# Minibinder design against a Marchantiales A/B barrel protein

The target was a stress-response A/B barrel domain-containing protein from Marchantiales, and the sequence used may represent just one of its domains.

Target sequence: MATGVSMESNALRHIVMIKVADKENIVKMLQKLEILGEGIPGVQWNTFTVNTDIGLIETNYDMVLTIDFPDKKNFFEYQTHPVHVALVEASTPLIASFSVIEFYLAPKQ

Starting binder, a 76-residue minibinder: QRIVIVLQKGQNPNGPIPKIALKIAEKKAKEMEKNKEDAAVKRIRVKDPSGKEYKVKFVFVKGKDFFAVSISISPV

The two are predicted to dock like this:
Amino acid sequence: MATGVSMESNALRHIVMIKVADKENIVKMLQKLEILGEGIPGVQWNTFTVNTDIGLIETNYDMVLTIDFPDKKNFFEYQTHPVHVALVEASTPLIASFSVIEFYLAPKQ
Amino acid sequence: QRIVIVLQKGQNPNGPIPKIALKIAEKKAKEMEKNKEDAAVKRIRVKDPSGKEYKVKFVFVKGKDFFAVSISISPV
Repeated sequence: MATGVSMESNALRHIVMIKVADKENIVKMLQKLEILGEGIPGVQWNTFTVNTDIGLIETNYDMVLTIDFPDKKNFFEYQTHPVHVALVEASTPLIASFSVIEFYLAPKQ
Repeated sequence: QRIVIVLQKGQNPNGPIPKIALKIAEKKAKEMEKNKEDAAVKRIRVKDPSGKEYKVKFVFVKGKDFFAVSISISPV
């Protein structure tokens, strides 16, 4: 298995850490993200997971969404898809803050 | 309110199954707006004129300025 594969062929991980505006919004956010996780036609991902913080440290984020895309083309199709845009708009009043990162995953050995 | 319906790539919007799916999507989105429901998944089975059966999945999400619906169609 080769290393240094073209960036266009690399899988990438998209992570969103979410602090909710109110703790009761965690359930509302879970419901919305579960619906999104049902899939978007024309957009492929390898994994889609949502986890909630276990509550050991109050100042932590409350939730994390992790999506692995097979390539950046699928990431951009996701980002611009009307279902995703609508979900972001609907989620705005539920969220106090969020942080986002994307990075390429290592090629398989 | 504006309804944006995204049909699965490769589907002909004038085909028999896509035509049915588009009508259902518009009707359901309007019902959800009246009932103040902002997200849903709907699954149905539909037959084309030849009797071939398809699974149709809808994902509905209400945004601020529009209602988004995605439609996927696959053979049974």

The site on the target took in a helix carrying K32, I35 and E38, the following loop around P41, and a largely helical stretch from E77 to A90. The binder faced it with four strands and their connecting loops. All structures and outcomes here were computed; none was measured. Each variant was made from the running best and compared with it.

## The target's P41 loop and neighbouring helix

The first variant was I71K, on binder strand 4, where the isoleucine only grazed target P41. The swap was predicted to be harmful and was dropped. The complex could no longer be modelled reliably, so there were no new contacts to read. A lysine may have disturbed the strand's own packing.

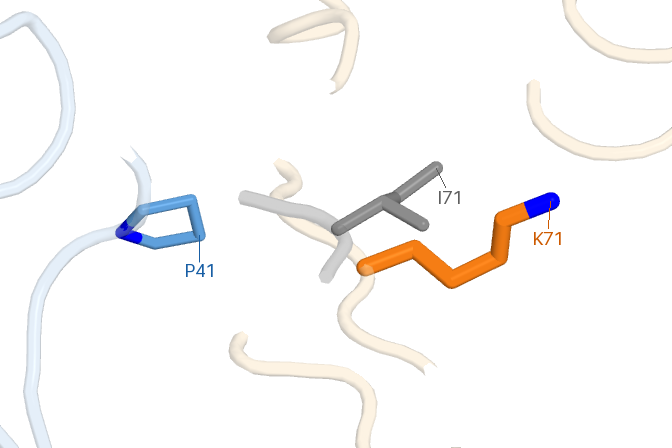
Binder I71K near target P41, with the old side chain in gray, the new one in orange and target residues in blue. Throughout, dashed lines are the polar contacts of just the one model drawn; the discussion ignores those that don't recur across predictions.

Next door, S70A replaced a serine that rested against target P41. Predicted affinity increased greatly, and this variant became the running best. Alanine kept the P41 contact, and binder V59 now reached the proline too. Burying a hydroxyl without a hydrogen-bond partner is costly, so a plain methyl group probably suited this nonpolar spot better.

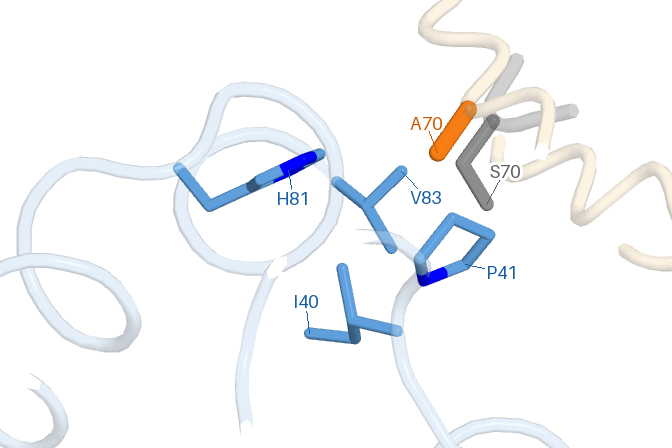
Binder S70A with target I40, P41, H81 and V83.

A39R, A40E and G63N came together. On binder strand 2, A39 lay against target I35 and A40 brushed it, while loop residue G63 skimmed target A86 and E89. The predicted effect was strongly negative, and the set was discarded. No dependable binding arrangement emerged. Larger, polar side chains beside nonpolar surface were a plausible cause, but no single swap could be blamed.

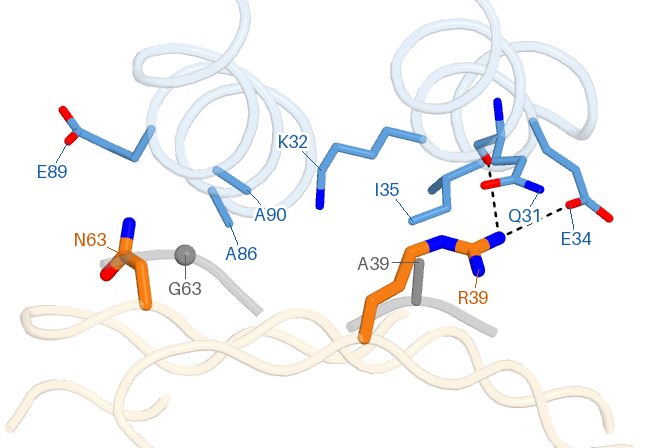
Binder A39R and G63N with target residues including K32, I35, A86 and E89.

S72E changed another strand 4 serine in contact with target P41. It was predicted to be beneficial and joined the running best. The glutamate also lay against P41 and formed no salt bridge. Its methylene groups may have covered the proline better, though the contacts alone did not explain the gain.

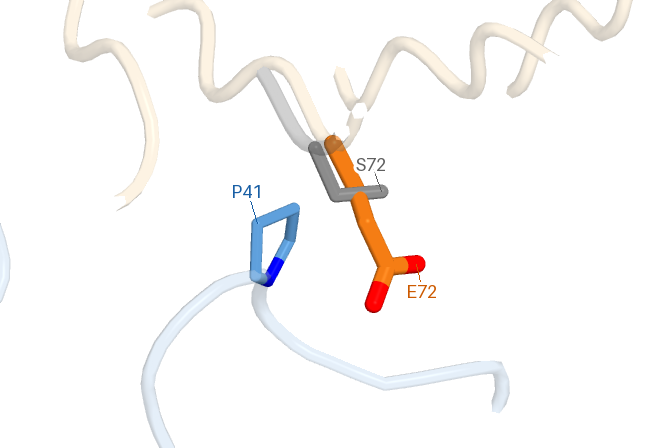
Binder S72E beside target P41.

D38E lengthened a binder loop residue that formed a salt bridge with target K32. The swap was predicted to be neutral, and aspartate stayed. Glutamate made the same bridge, suggesting that the flexible lysine could accommodate either length of acid.

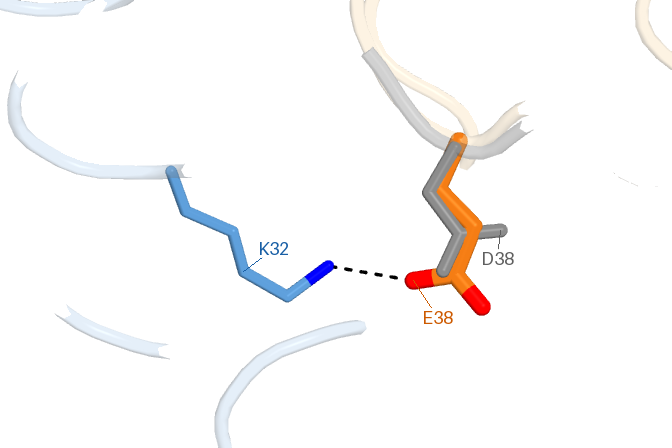
Binder D38E with target K32.

## From target E77 to the P82–A90 helix

K9E reversed the charge of a binder loop lysine that paired with target E77 but also sat near the like charge of target K73. Predicted affinity was essentially unchanged, so the swap was not kept. The glutamate had no persistent contact with the target. Losing an attraction and a repulsion together may have evened out.

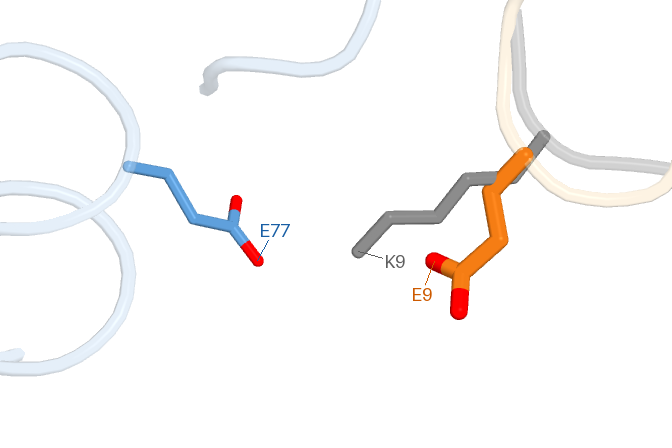
Binder K9E near target E77.

The next variant combined V6T, D38E and D65N. Binder V6, on strand 1, touched target H81 and P82, and D38 paired with target K32. Binder D65 made a backbone hydrogen bond to target E89 while holding its own negative charge close by. The combination was predicted to be harmless, but offered no gain and was set aside. Threonine only skimmed H81 and P82, and the K32 bridge survived. Asparagine kept the backbone bond, removed the charge conflict, and added hydrogen bonding and packing with E89. A loss at position 6 could have offset a gain at 65, or each swap may have mattered little.

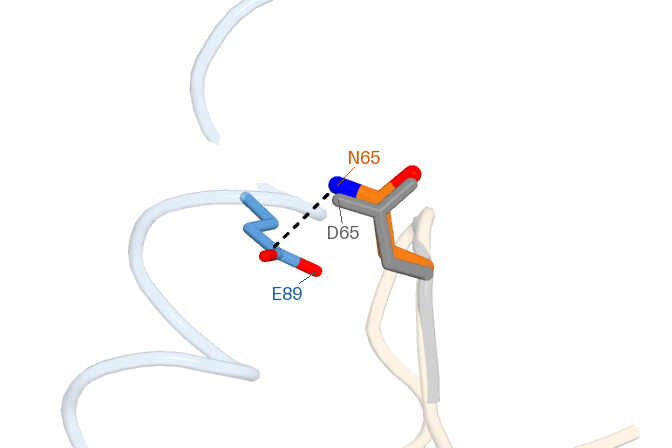
Binder D65N with target E89.

V6L put a larger side chain in place of the valine that met target H81 and P82. Predicted affinity decreased, and valine was retained. Leucine touched P82 but lost H81. Threonine had also loosened that contact without an overall penalty in its combination, so shape may have mattered more: valine and threonine both branch near the backbone, which suits a strand, whereas leucine branches farther out.

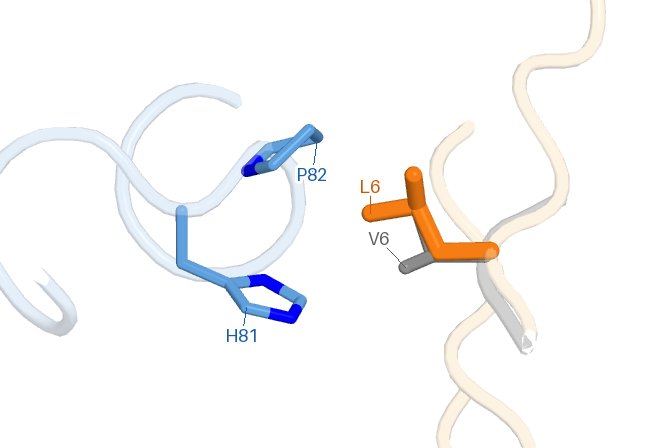
Binder V6L with target H81 and P82.

## Strand 2 and the binder loop by target E89

V41K, R43Y and G63M were made at once. Binder V41 sat against target I35 and E38, R43 formed a salt bridge with that same glutamate, and G63 lightly touched target A86 and E89. The set was predicted to be highly deleterious and went no further. The binder could not be placed with any certainty. Losing a nonpolar contact, losing the arginine's bridge and crowding the glycine position were all possible causes.

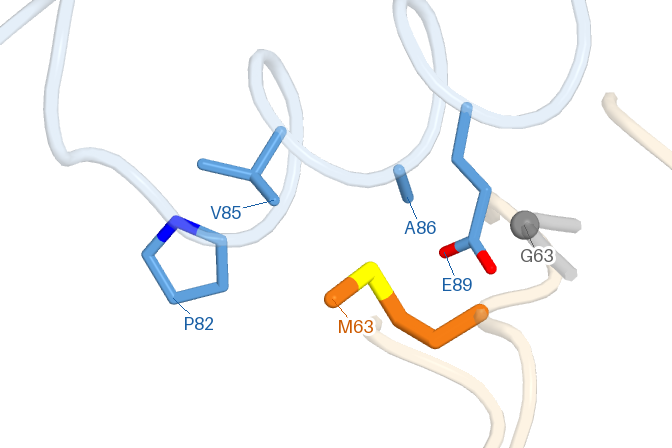
Binder G63M with target P82, V85, A86 and E89.

V41K was then made alone, again removing the valine next to target I35 and E38. Its predicted effect was negative, and it was dropped. Lysine lay along E38 and formed a salt bridge with it, but the I35 contact disappeared. An exposed ion pair was apparently a poor trade for covering the isoleucine. The penalty was smaller than for the preceding set, implying that R43Y, G63M or both had added to that one.

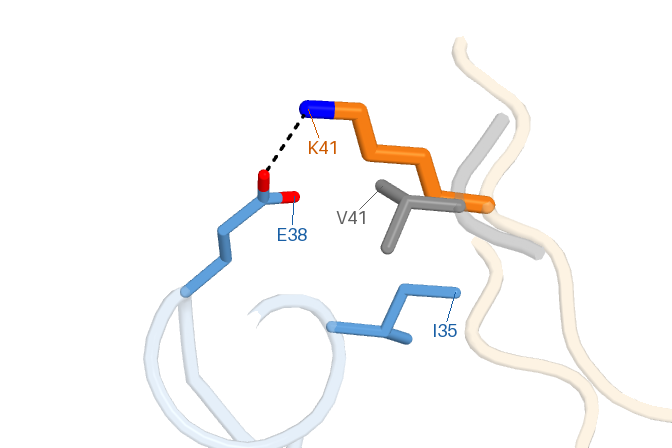
Binder V41K with target I35 and E38.

Another variant carried A39V, D65N and F66L. Binder A39 touched target I35, D65 had its backbone bond and charge conflict with target E89, and F66, on strand 4, spanned target P82, V85, A86 and E89. Together the swaps were predicted to be helpful, and all three entered the running best. Valine reached target K32 as well as I35, and asparagine kept the backbone bond without the repulsion. Leucine still covered P82, V85 and A86 and made a backbone hydrogen bond to E89, although neither it nor binder K64 now packed against that glutamate. Fuller coverage of I35, charge relief and a better fit at 66 could each have contributed; none was tested alone.

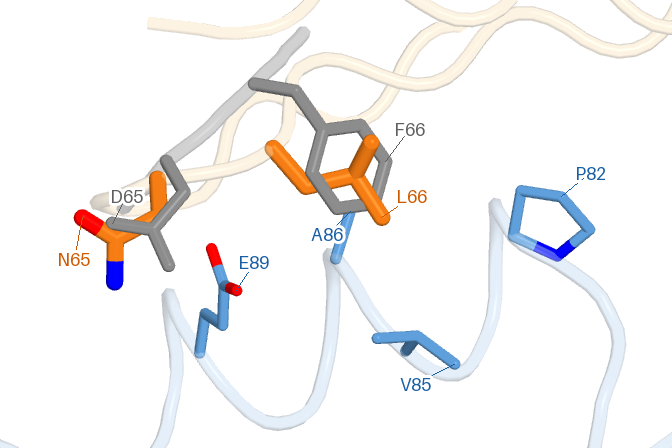
Binder F66L and D65N with target P82, V85, A86 and E89.

## The binder's outer loops and strands 3 and 4

Q8A, K9E and S50N all fell in binder loops. In the running best, Q8 and S50 had no lasting target contact, while K9 paired with target E77. The predicted effect was neutral, and nothing was carried forward. Alanine reached target P41, the new glutamate sat unfavourably near E77, and N50 stayed clear of the target. Elsewhere, binder D38 gained packing with target K32 and A90, and binder K57 lost its hydrogen bond to the backbone of target E38. These shifts may have cancelled, and the E77 bridge again looked dispensable.

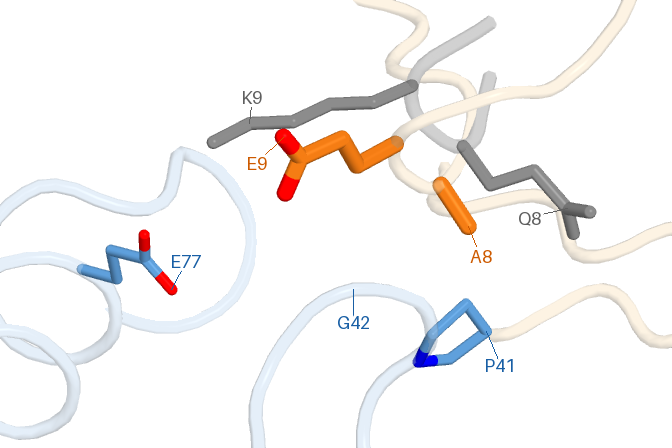
Binder K9E and Q8A with target P41, G42 and E77.

V61D, K64E and I71T followed. Binder V61, on strand 3, nestled among target V83, A86 and L87; K64 made a backbone hydrogen bond to target E89; and I71 grazed target P41. Predicted affinity decreased sharply, so the variant was rejected. It yielded no trustworthy model of the complex. Aspartate would have put a charge into a hydrophobic patch, and glutamate another beside E89, but their effects could not be separated from each other or from I71T.

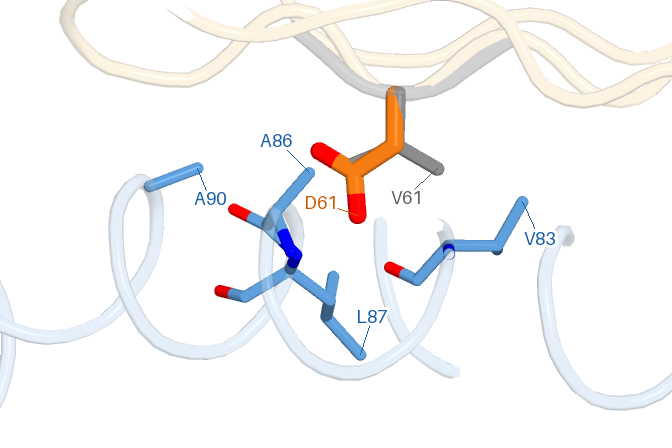
Binder V61D with target V83, A86, L87 and A90, the variant overlaid on the earlier design's pose.

I71T next appeared with K64I and L66H. Binder K64 and L66 both made backbone bonds to target E89, L66 covered target P82, V85 and A86, and I71 made its faint contact with target P41. These swaps were predicted to be very harmful and were not kept. Isoleucine retained the backbone bond and leaned on E89, threonine still grazed P41, and binder V6 gained contact with target H81. Histidine hydrogen-bonded to E89 but gave up the nonpolar patch. That loss was a likely contributor, though the other swaps may have shared the cost.

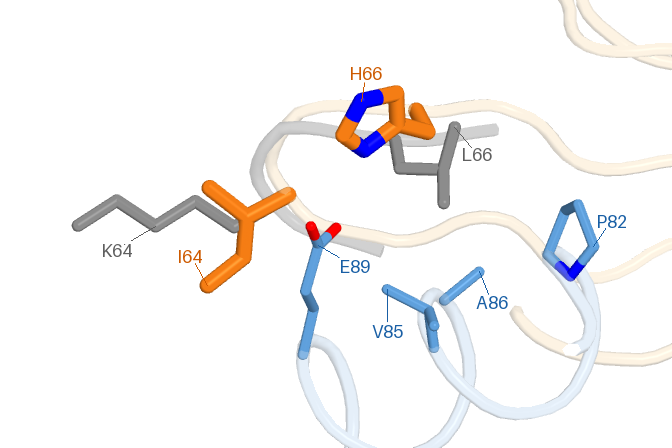
Binder L66H and K64I with target P82, V85, A86 and E89.

K9Y replaced the binder lysine paired with target E77. The swap was predicted to be deleterious, and lysine stayed. Tyrosine found no stable partner, while binder V6, Q8 and D38 picked up packing with target H81, G42 and K32, respectively. Since K9E had removed the same bridge without a predicted penalty, the contacts did not account for this result.

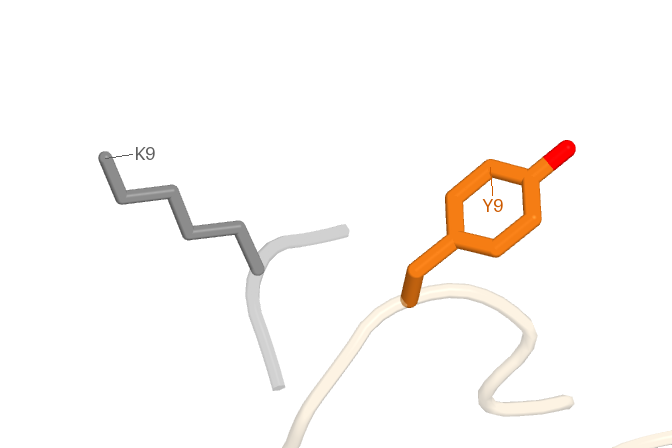
Binder K9Y, with the old binder overlaid on the new pose and no target residue near enough to draw.

A40I, V69I and I71T altered binder strand residues that only brushed target I35, V83 and P41, respectively. A large decrease in predicted affinity ruled the set out. The complex was too uncertain to interpret. With so little direct contact at stake, the swaps may have upset the binder's own packing. Every variant containing I71T had fared poorly, but it was never tested alone.

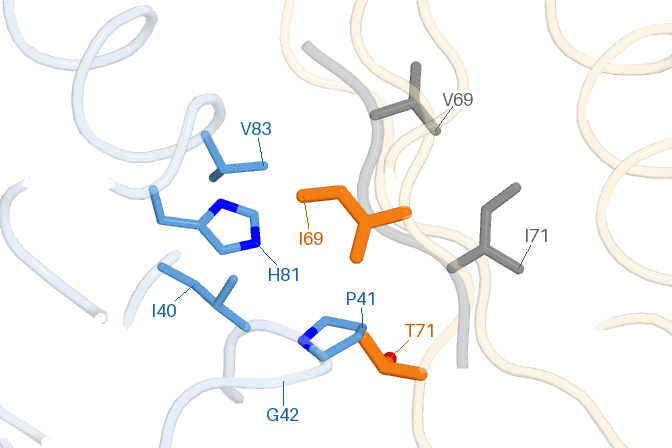
Binder V69I and I71T with target I40, P41, G42, H81 and V83, the variant overlaid on the earlier design's pose.

K62Q removed a charge from a strand 3 residue that just reached target A90. It was predicted to be neutral and was not adopted. Glutamine lightly touched target A86 and A90, consistent with a position that contributed little to the interface.

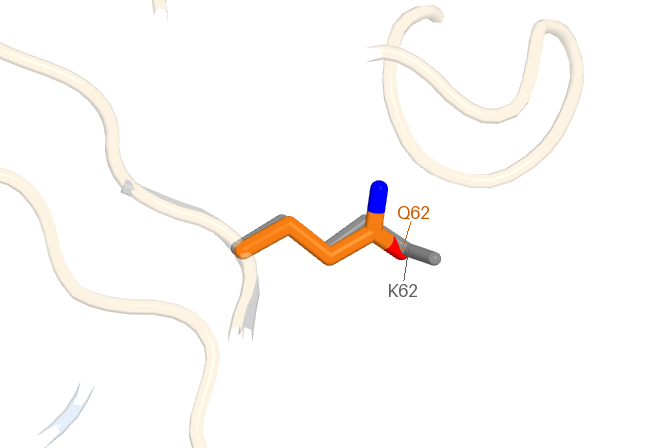
Binder K62Q, with no target residue near enough to draw.

## The whole interface

The best design overall carried A39V, D65N, F66L, S70A and S72E. Its predicted binding was far better than that of the starting binder, and its interface was modelled with confidence.

Final sequence: QRIVIVLQKGQNPNGPIPKIALKIAEKKAKEMEKNKEDVAVKRIRVKDPSGKEYKVKFVFVKGKNLFAVAIEISPV

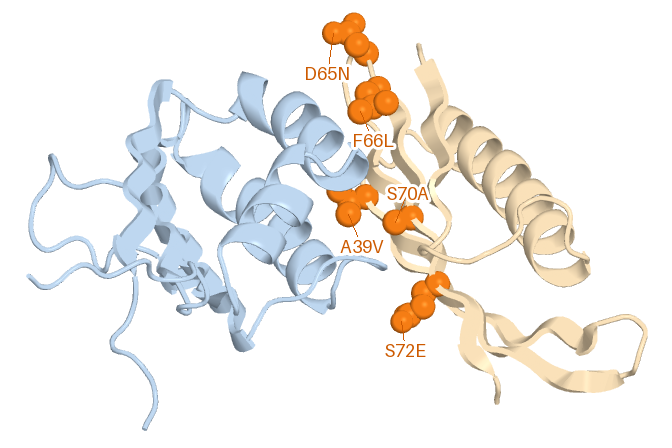
The final complex, with the target in pale blue, the binder in pale orange and side chains that differ from the start as orange spheres.

The predictions favoured compact nonpolar side chains over the target's hydrophobic surface. Target P41 was covered by binder V59, A70 and E72, with alanine at 70 giving the largest single gain and glutamate preferred to serine at 72. Target I35 was met by binder V39 and V41. The target's P82–L87 patch was covered by binder V4, V6, V61, L66 and A68.

Around these patches, the favoured design paired an acid at binder position 38 with target K32, and binder R43 and K57 with the side chain and backbone of target E38. Binder residues 64 to 66 held target E89 through backbone hydrogen bonds, with an uncharged residue at 65. The bridge from binder K9 to target E77 appeared optional.

The predictions argued against trading nonpolar coverage for polar contacts, most directly at binder position 41 and, from combined swaps only, at 39, 61 and 66. They also disfavoured leucine at 6, tyrosine at 9 and lysine at 71. Every variant that changed binder A40, G63 or I71 fared worse, so those residues looked safest left alone despite their slight contact with the target.